Fitting a nanobody to a mixed surface on YfkN

A surface that mixes charged and polar loops with hydrophobic side chains poses a chemical problem: a binder must compensate polar groups for the water they lose while fitting closely against the nonpolar ones. Here that surface belongs to the trifunctional nucleotide phosphoesterase YfkN of Photobacterium damselae. The structures are all computer models, so every effect on binding is predicted, not measured.

The target sequence, possibly a single domain: MGLDGMALGNHEFDLSNKKLNQFINSVNFPILAANVDVSQDLDLKDQKNLHPFRVFAFDGNKKTVVTDLNHLPKDKNLVAVFGLALDDMPNIAPHTGKVKFDNMVKSAQATVDYLQSKGVDNIIALTHIGNSVDLNLASKVNGIDLIVGGH

The starting nanobody: QVQLVESGGGLVQAGGSLRLSCAASERTSNYKTMGWFRQAPGKEREFVAAIRRSSDSTDYADSVKGRFTISRDNNKNTISLQMNSLKPEDTAVYYCAASVLLVRYDTEEYYAHWGQGTQVTVSS

Computed backbone of the complex, before any changes:
Amino acid sequence: MGLDGMALGNHEFDLSNKKLNQFINSVNFPILAANVDVSQDLDLKDQKNLHPFRVFAFDGNKKTVVTDLNHLPKDKNLVAVFGLALDDMPNIAPHTGKVKFDNMVKSAQATVDYLQSKGVDNIIALTHIGNSVDLNLASKVNGIDLIVGGH
Amino acid sequence: QVQLVESGGGLVQAGGSLRLSCAASERTSNYKTMGWFRQAPGKEREFVAAIRRSSDSTDYADSVKGRFTISRDNNKNTISLQMNSLKPEDTAVYYCAASVLLVRYDTEEYYAHWGQGTQVTVSS
Repeated sequence: MGLDGMALGNHEFDLSNKKLNQFINSVNFPILAANVDVSQDLDLKDQKNLHPFRVFAFDGNKKTVVTDLNHLPKDKNLVAVFGLALDDMPNIAPHTGKVKFDNMVKSAQATVDYLQSKGVDNIIALTHIGNSVDLNLASKVNGIDLIVGGH
Repeated sequence: QVQLVESGGGLVQAGGSLRLSCAASERTSNYKTMGWFRQAPGKEREFVAAIRRSSDSTDYADSVKGRFTISRDNNKNTISLQMNSLKPEDTAVYYCAASVLLVRYDTEEYYAHWGQGTQVTVSS
């Protein structure tokens, strides 16, 4: 089953934000980052394929994207996937530019709380970060059903 | 529980101006984005303007660029929308909205908190 989405890891910032923007435009899956603010970066501020989360509805093998959280489809299994980037990214990646990275734990909890308030209770965090960060996230955030991490 | 309260709506003739305000009912500690949406009779709610708390970065719907200005008030959890050169097409209920998420400004689904709205009517 494809939960289509990719979190931002440190390697996504290896080149330039112009190159990162081109990459995000070129893929056919969402880039997920709930704690990443691109509004001050001239190369990324208009990026349409960068989202904090995506909600999917499953009906057997069929997967659809839910875009109206006020009118959730009935009789379908709903799963939210949200992404997180390392909040220490400017210290470990060479080309973050004016991108800002908010606290992972606070951003994760805010995202989970919002999704639960809309009636979405199956919530997956997607990370590209090491196991110790994933364990800290799991210990401090209530409401994540699964963390999908690693390199 | 956070409440958003809009004020400043009313009746104005075409070409006139109004200033809307929106205040949180309690200290807002974690809003990242606040903005305005509007809904005209028989139409879907649409994005008007938003501002990022941390950077004062702004965005506007194309239909209001150059006429509307969003700003934050110093030392208050308040945003304002200065609406100049008003047109009959600007007639709508205007809603203040806030998000604790780092989201695209124009995506209604990402705003968790909403005011009850204030009516703006622009007569010809």

Numbering runs sequentially along each chain, without an antibody scheme, and every substitution is in the nanobody. The starting design, which the models cannot place reliably on the target, is the first running best.

What does L102→D do in CDR3? Prediction: binding is weaker. Neither version has a dependable pose, so no contact can be blamed. The leucine stays.

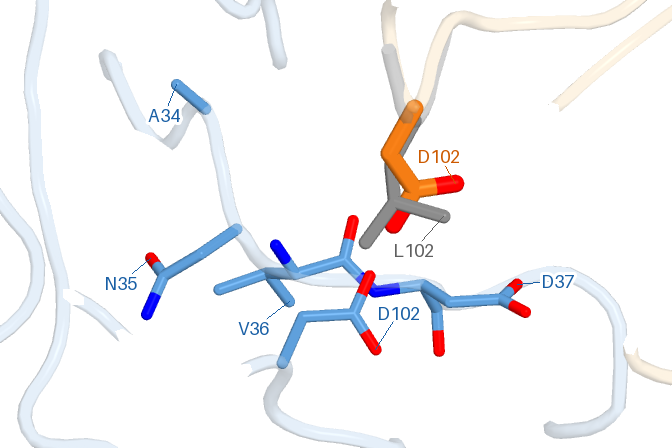
L102→D near target A34, N35, V36, D37 and D102, with the old side chain gray, the new one orange and target residues blue. In every panel, a dashed line is a polar contact in that particular model; the text follows the consensus of the predictions, so the two can differ.

How does S57→K fare in CDR2? Prediction: the candidate binds more weakly and is dropped. A long, positive side chain replaces a small hydroxyl-bearing one, but the placement stays too uncertain to interpret.

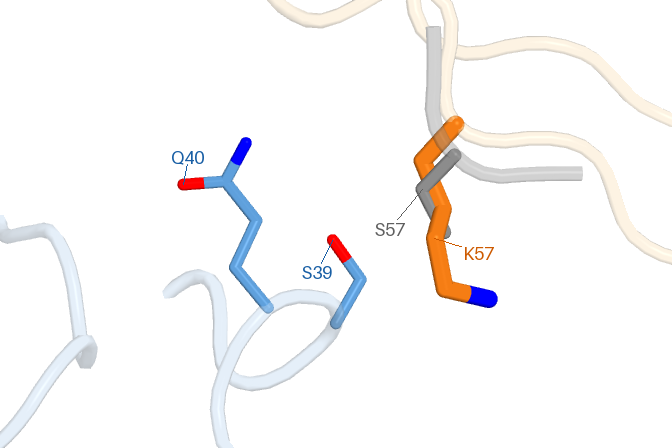
S57→K with target S39 and Q40.

What follows from R52→P, also in CDR2? Prediction: weaker binding. Proline removes a positive charge and restricts the backbone. Either could matter, as the pose remains unresolved.

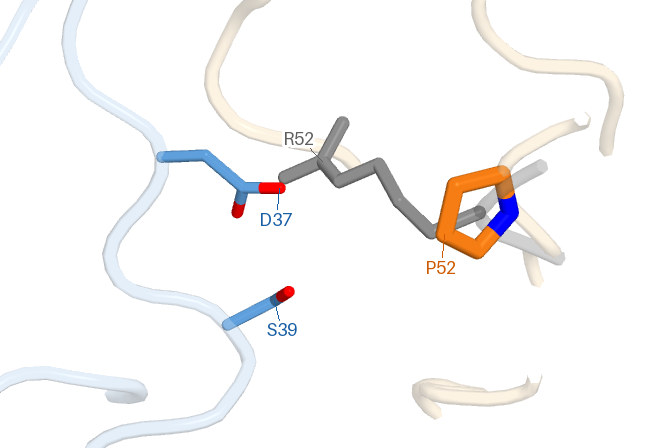
R52→P with target D37 and S39.

And R52→G? Prediction: binding again weakens, with no reliable pose. Since both flexible glycine and rigid proline lose ground, the arginine side chain itself may be useful. R52 stays.

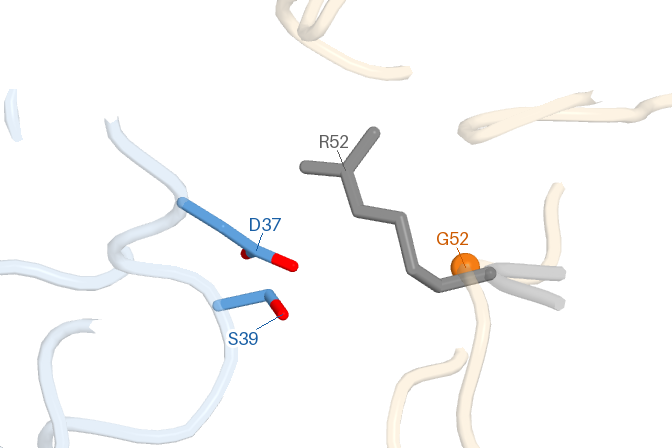
R52→G with target D37 and S39.

What comes of reversing a CDR3 charge with E109→R? Prediction: binding is weaker. Positive charge serves no better than negative here, and no trustworthy contacts explain why. Arginine is rejected.

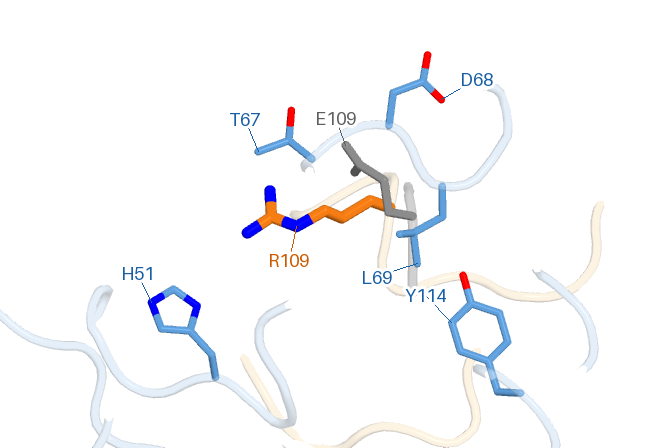
E109→R with target H51, T67, D68, L69 and Y114.

How does Y111→M affect CDR3? Prediction: giving up the ring and hydroxyl weakens binding. The complex is still poorly defined, and the starting design remains the running best.

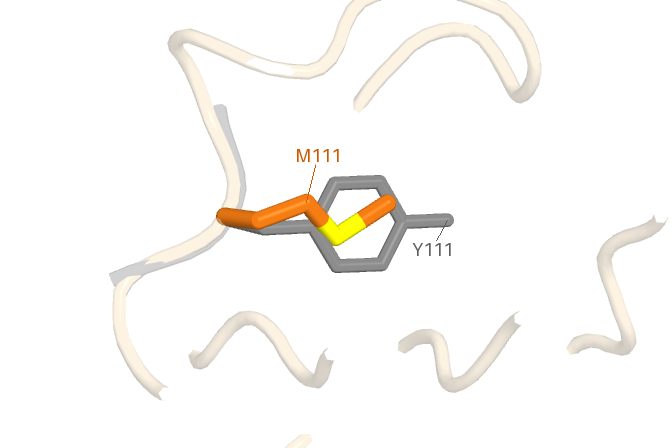
Y111→M, with no target residue near enough to draw.

What about E109→M? Prediction: binding is stronger, and a credible pose emerges. M109 rests against target T67 and L69, while its backbone hydrogen-bonds to target Y114. This partly hydrophobic patch probably welcomes a flexible nonpolar chain more than charged glutamate or arginine. The candidate becomes the running best.

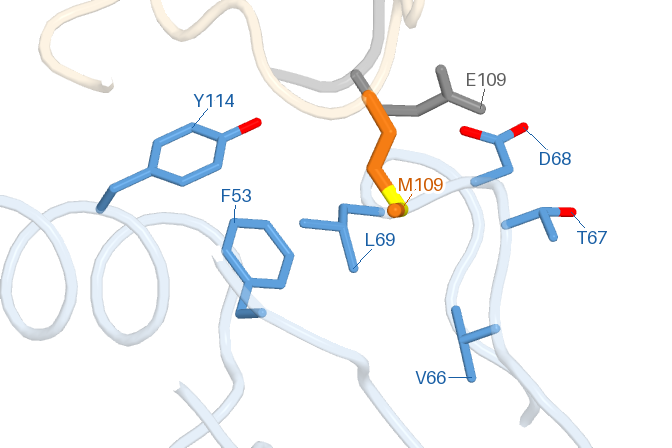
E109→M with target F53, V66, T67, D68, L69 and Y114.

What happens when Y105→F removes a hydroxyl from CDR3? Prediction: binding strengthens, and F105 is carried forward. Both rings lie against target S39, so the contacts do not explain the gain. Perhaps the hydroxyl was shedding water without finding a partner.

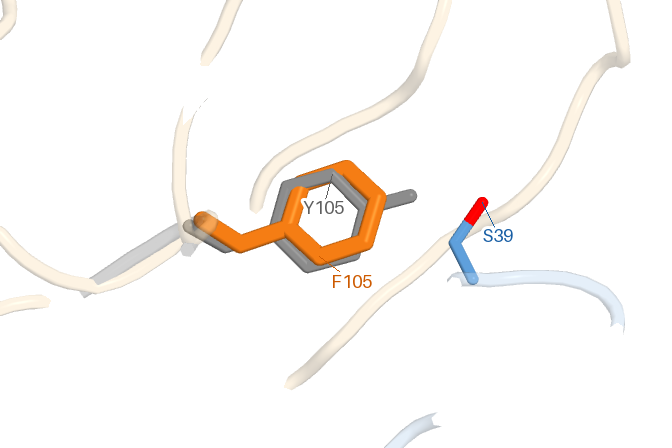
Y105→F with target S39.

How does L101→Q play out in CDR3? Prediction: weaker binding. Leucine touches target F53, A110 and T111, whereas glutamine touches target P52 and hydrogen-bonds to T111. Elsewhere, binder R52 gains a hydrogen bond to target S39, and binder V103 meets target L50 and H51. These additions apparently cannot repay the lost hydrophobic packing, and L101 stays.

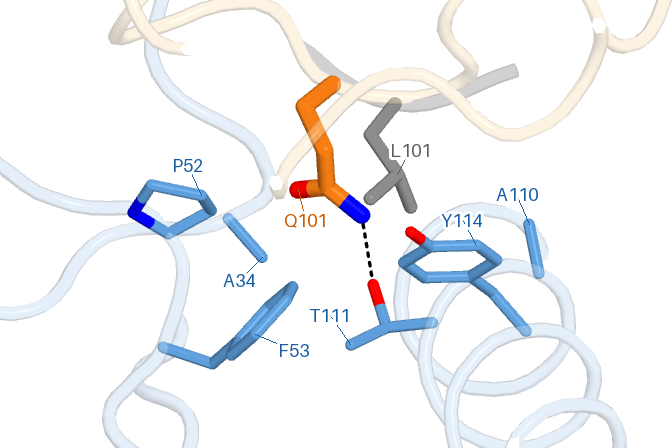
L101→Q with target A34, P52, F53, A110, T111 and Y114.

What is the effect of L102→P? Prediction: binding is much stronger, making this the running best. Leucine reaches target N35, V36, D37 and D102; proline keeps only V36 and D37. Binder L101 shifts from target F53 and T111 to A34 and S107, and binder M109 picks up F53. Proline may hold CDR3 in a shape that seats its neighbours better, a constraint that neither leucine nor aspartate supplies.

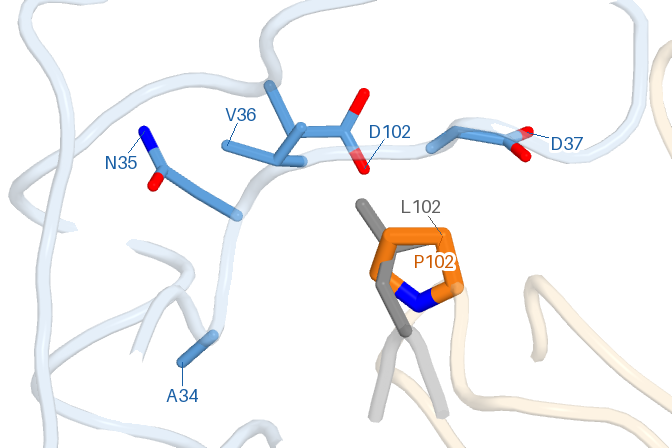
L102→P with target A34, N35, V36, D37 and D102.

Does Y111→F change anything? Prediction: binding becomes much weaker, so tyrosine stays. Either ring only grazes target Y114. However, binder L101 moves from target A34 and S107 to P52 and F53, and binder R104 loses its hydrogen bond to the target K48 backbone. The hydroxyl may therefore act indirectly, by supporting the loop's shape.

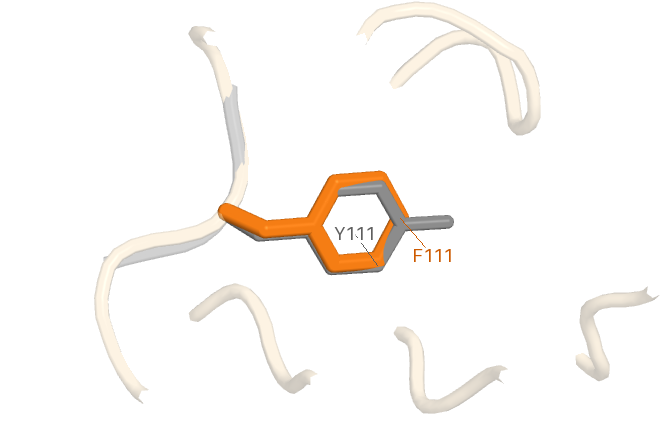
Y111→F, with no target residue within drawing range.

Where does Y111→L lead? Prediction: to much weaker binding, and it is discarded. Contact with target Y114 remains marginal, binder L101 makes the same move, and binder R52 loses its packing against target D37. Methionine, phenylalanine and leucine all lack the hydroxyl, consistent with a structural role for tyrosine.

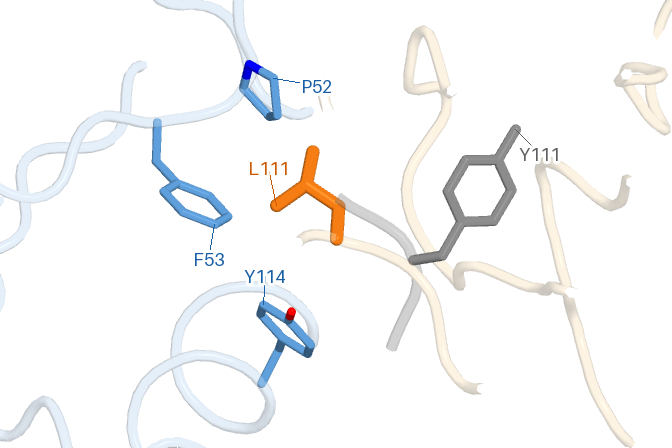
Y111→L with target P52, F53 and Y114.

What does F105→L bring? Prediction: weaker binding, so F105 remains. Leucine does not maintain the ring's contact with target S39. Binder V100 also leaves target A110, and binder L101 leaves target A34. A new hydrogen bond from binder S54 to target D37 seems insufficient compensation.

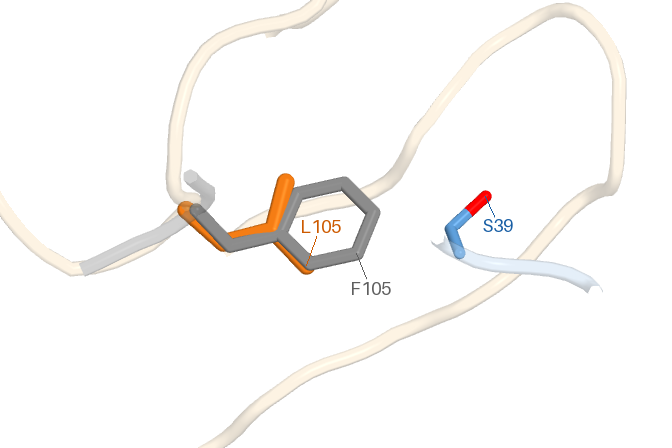
F105→L with target S39.

How does S57→K fare on the current running best? Prediction: binding is essentially unchanged, and serine stays. Its hydrogen bond to target S39 gives way to lysine packing against target S39 and Q40, apparently an even trade. The earlier loss from this substitution suggests that its effect depends on the rest of the design.

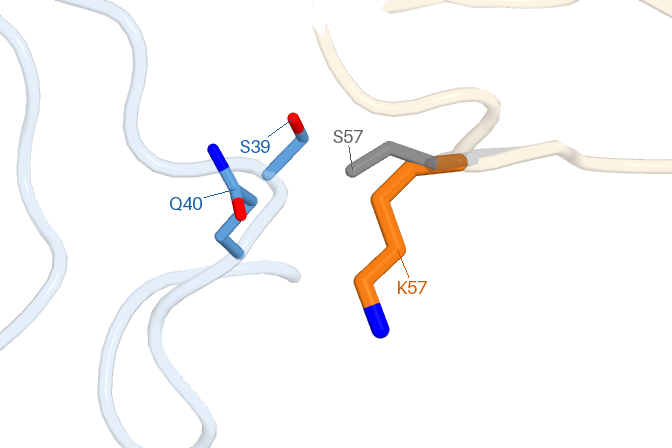
S57→K with target S39 and Q40.

What results from R104→Q in CDR3? Prediction: about the same binding, so R104 is retained. Both residues lie against target K48 and hydrogen-bond to its backbone. Glutamine removes the pairing of like charges and adds a hydrogen bond to the target L50 backbone. Why this brings no clear gain is not evident from the contacts.

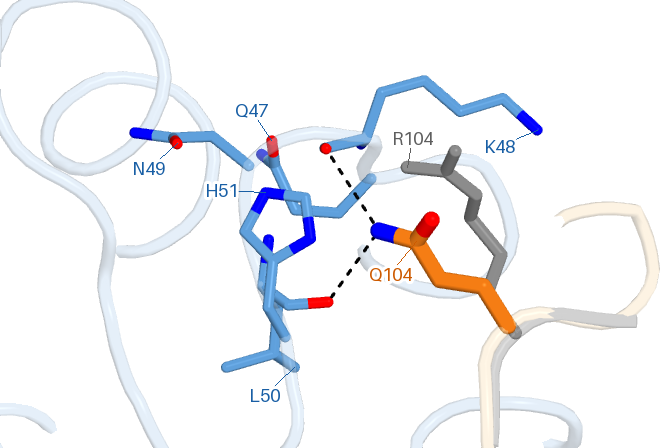
R104→Q with target Q47, K48, N49, L50 and H51.

What does Y110→N do in CDR3? Prediction: binding weakens, and tyrosine is kept. Its ring covers target P52 and F53, and it hydrogen-bonds to target H51. Asparagine retains only P52, probably being too short to span the patch. Binder V100 and L101 also lose their contacts with target A110 and A34, respectively.

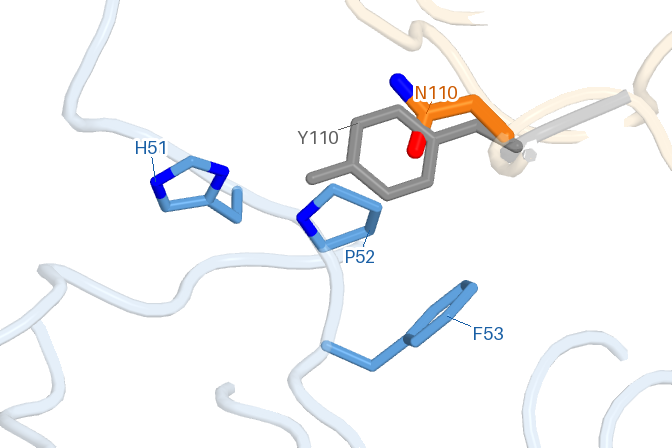
Y110→N with target H51, P52 and F53.

How about K32→R in CDR1? Prediction: binding holds roughly level, and K32 stays. Lysine forms a salt bridge with target D102; arginine keeps it, packs against that residue and also bridges to target D37. Exposed salt bridges compete with water, which may be why the extra one adds little.

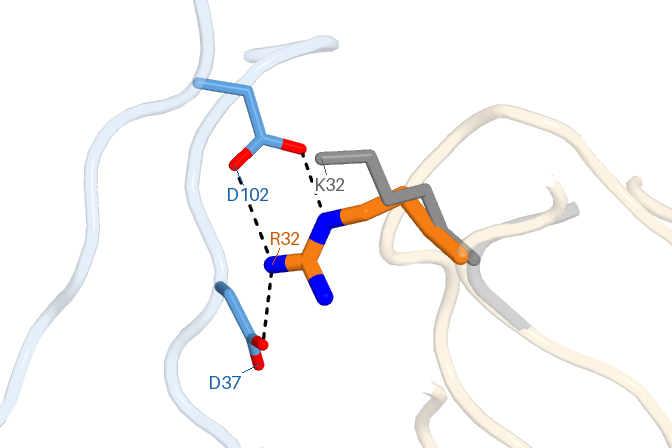
K32→R with target D37 and D102.

What is the outcome of F105→I? Prediction: much weaker binding, so it is rejected. Isoleucine makes no lasting target contact. Binder R52 now engages target S39, while binder L101 leaves target A34 and S107 for P52. Together with the leucine result, this suggests that position 105 needs a flat ring, not merely a hydrophobic group.

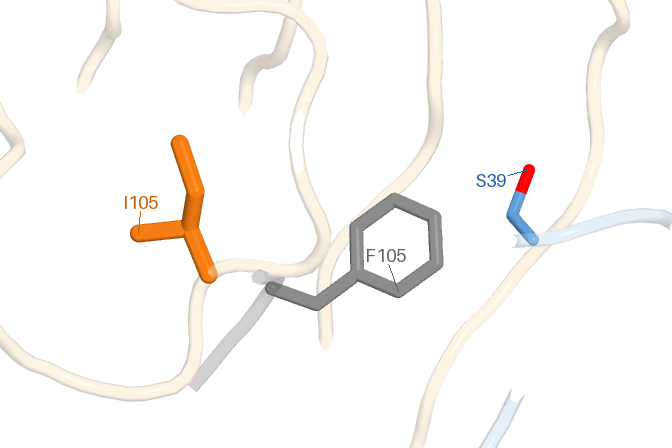
F105→I with target S39.

The best design overall carries L102→P/Y105→F/E109→M. Its predicted binding is much stronger than that of the start, though the modelled interface is only moderately certain.

Its sequence: QVQLVESGGGLVQAGGSLRLSCAASERTSNYKTMGWFRQAPGKEREFVAAIRRSSDSTDYADSVKGRFTISRDNNKNTISLQMNSLKPEDTAVYYCAASVLPVRFDTEMYYAHWGQGTQVTVSS

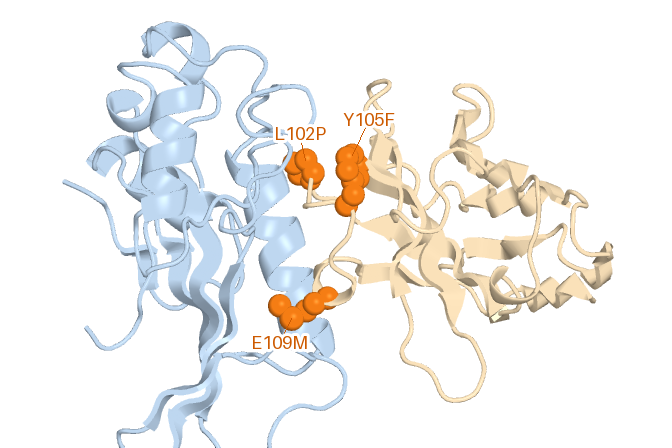
The whole final complex, with the target pale blue, the binder pale orange and side chains that differ from the start as orange spheres.

For this target, the predictions favor an interface carried mainly by CDR3. They call for proline at binder position 102 against target V36 and D37, methionine at 109 against target F53, T67 and L69, and phenylalanine at 105 beside target S39. Tyrosine suits 110, where it meets target H51, P52 and F53, and also 111, despite minimal direct contact. Leucine suits 101, and its contact with target A34 disappears in every weaker candidate made from the proline design.

Around this core, binder K32 and R52 pair with target D102 and D37, respectively, and binder D106, never varied, pairs with target K48. The models tolerate lysine or arginine at binder position 32, serine or lysine at 57 in the improved design, and arginine or glutamine at 104. They disfavor charge at 109, aspartate at 102, glutamine at 101, aliphatic replacements at 105, and losing R52 or the tyrosines at 110 and 111. Extra polar contacts alone do not bring stronger predicted binding; preserving the fit of CDR3 appears to matter more.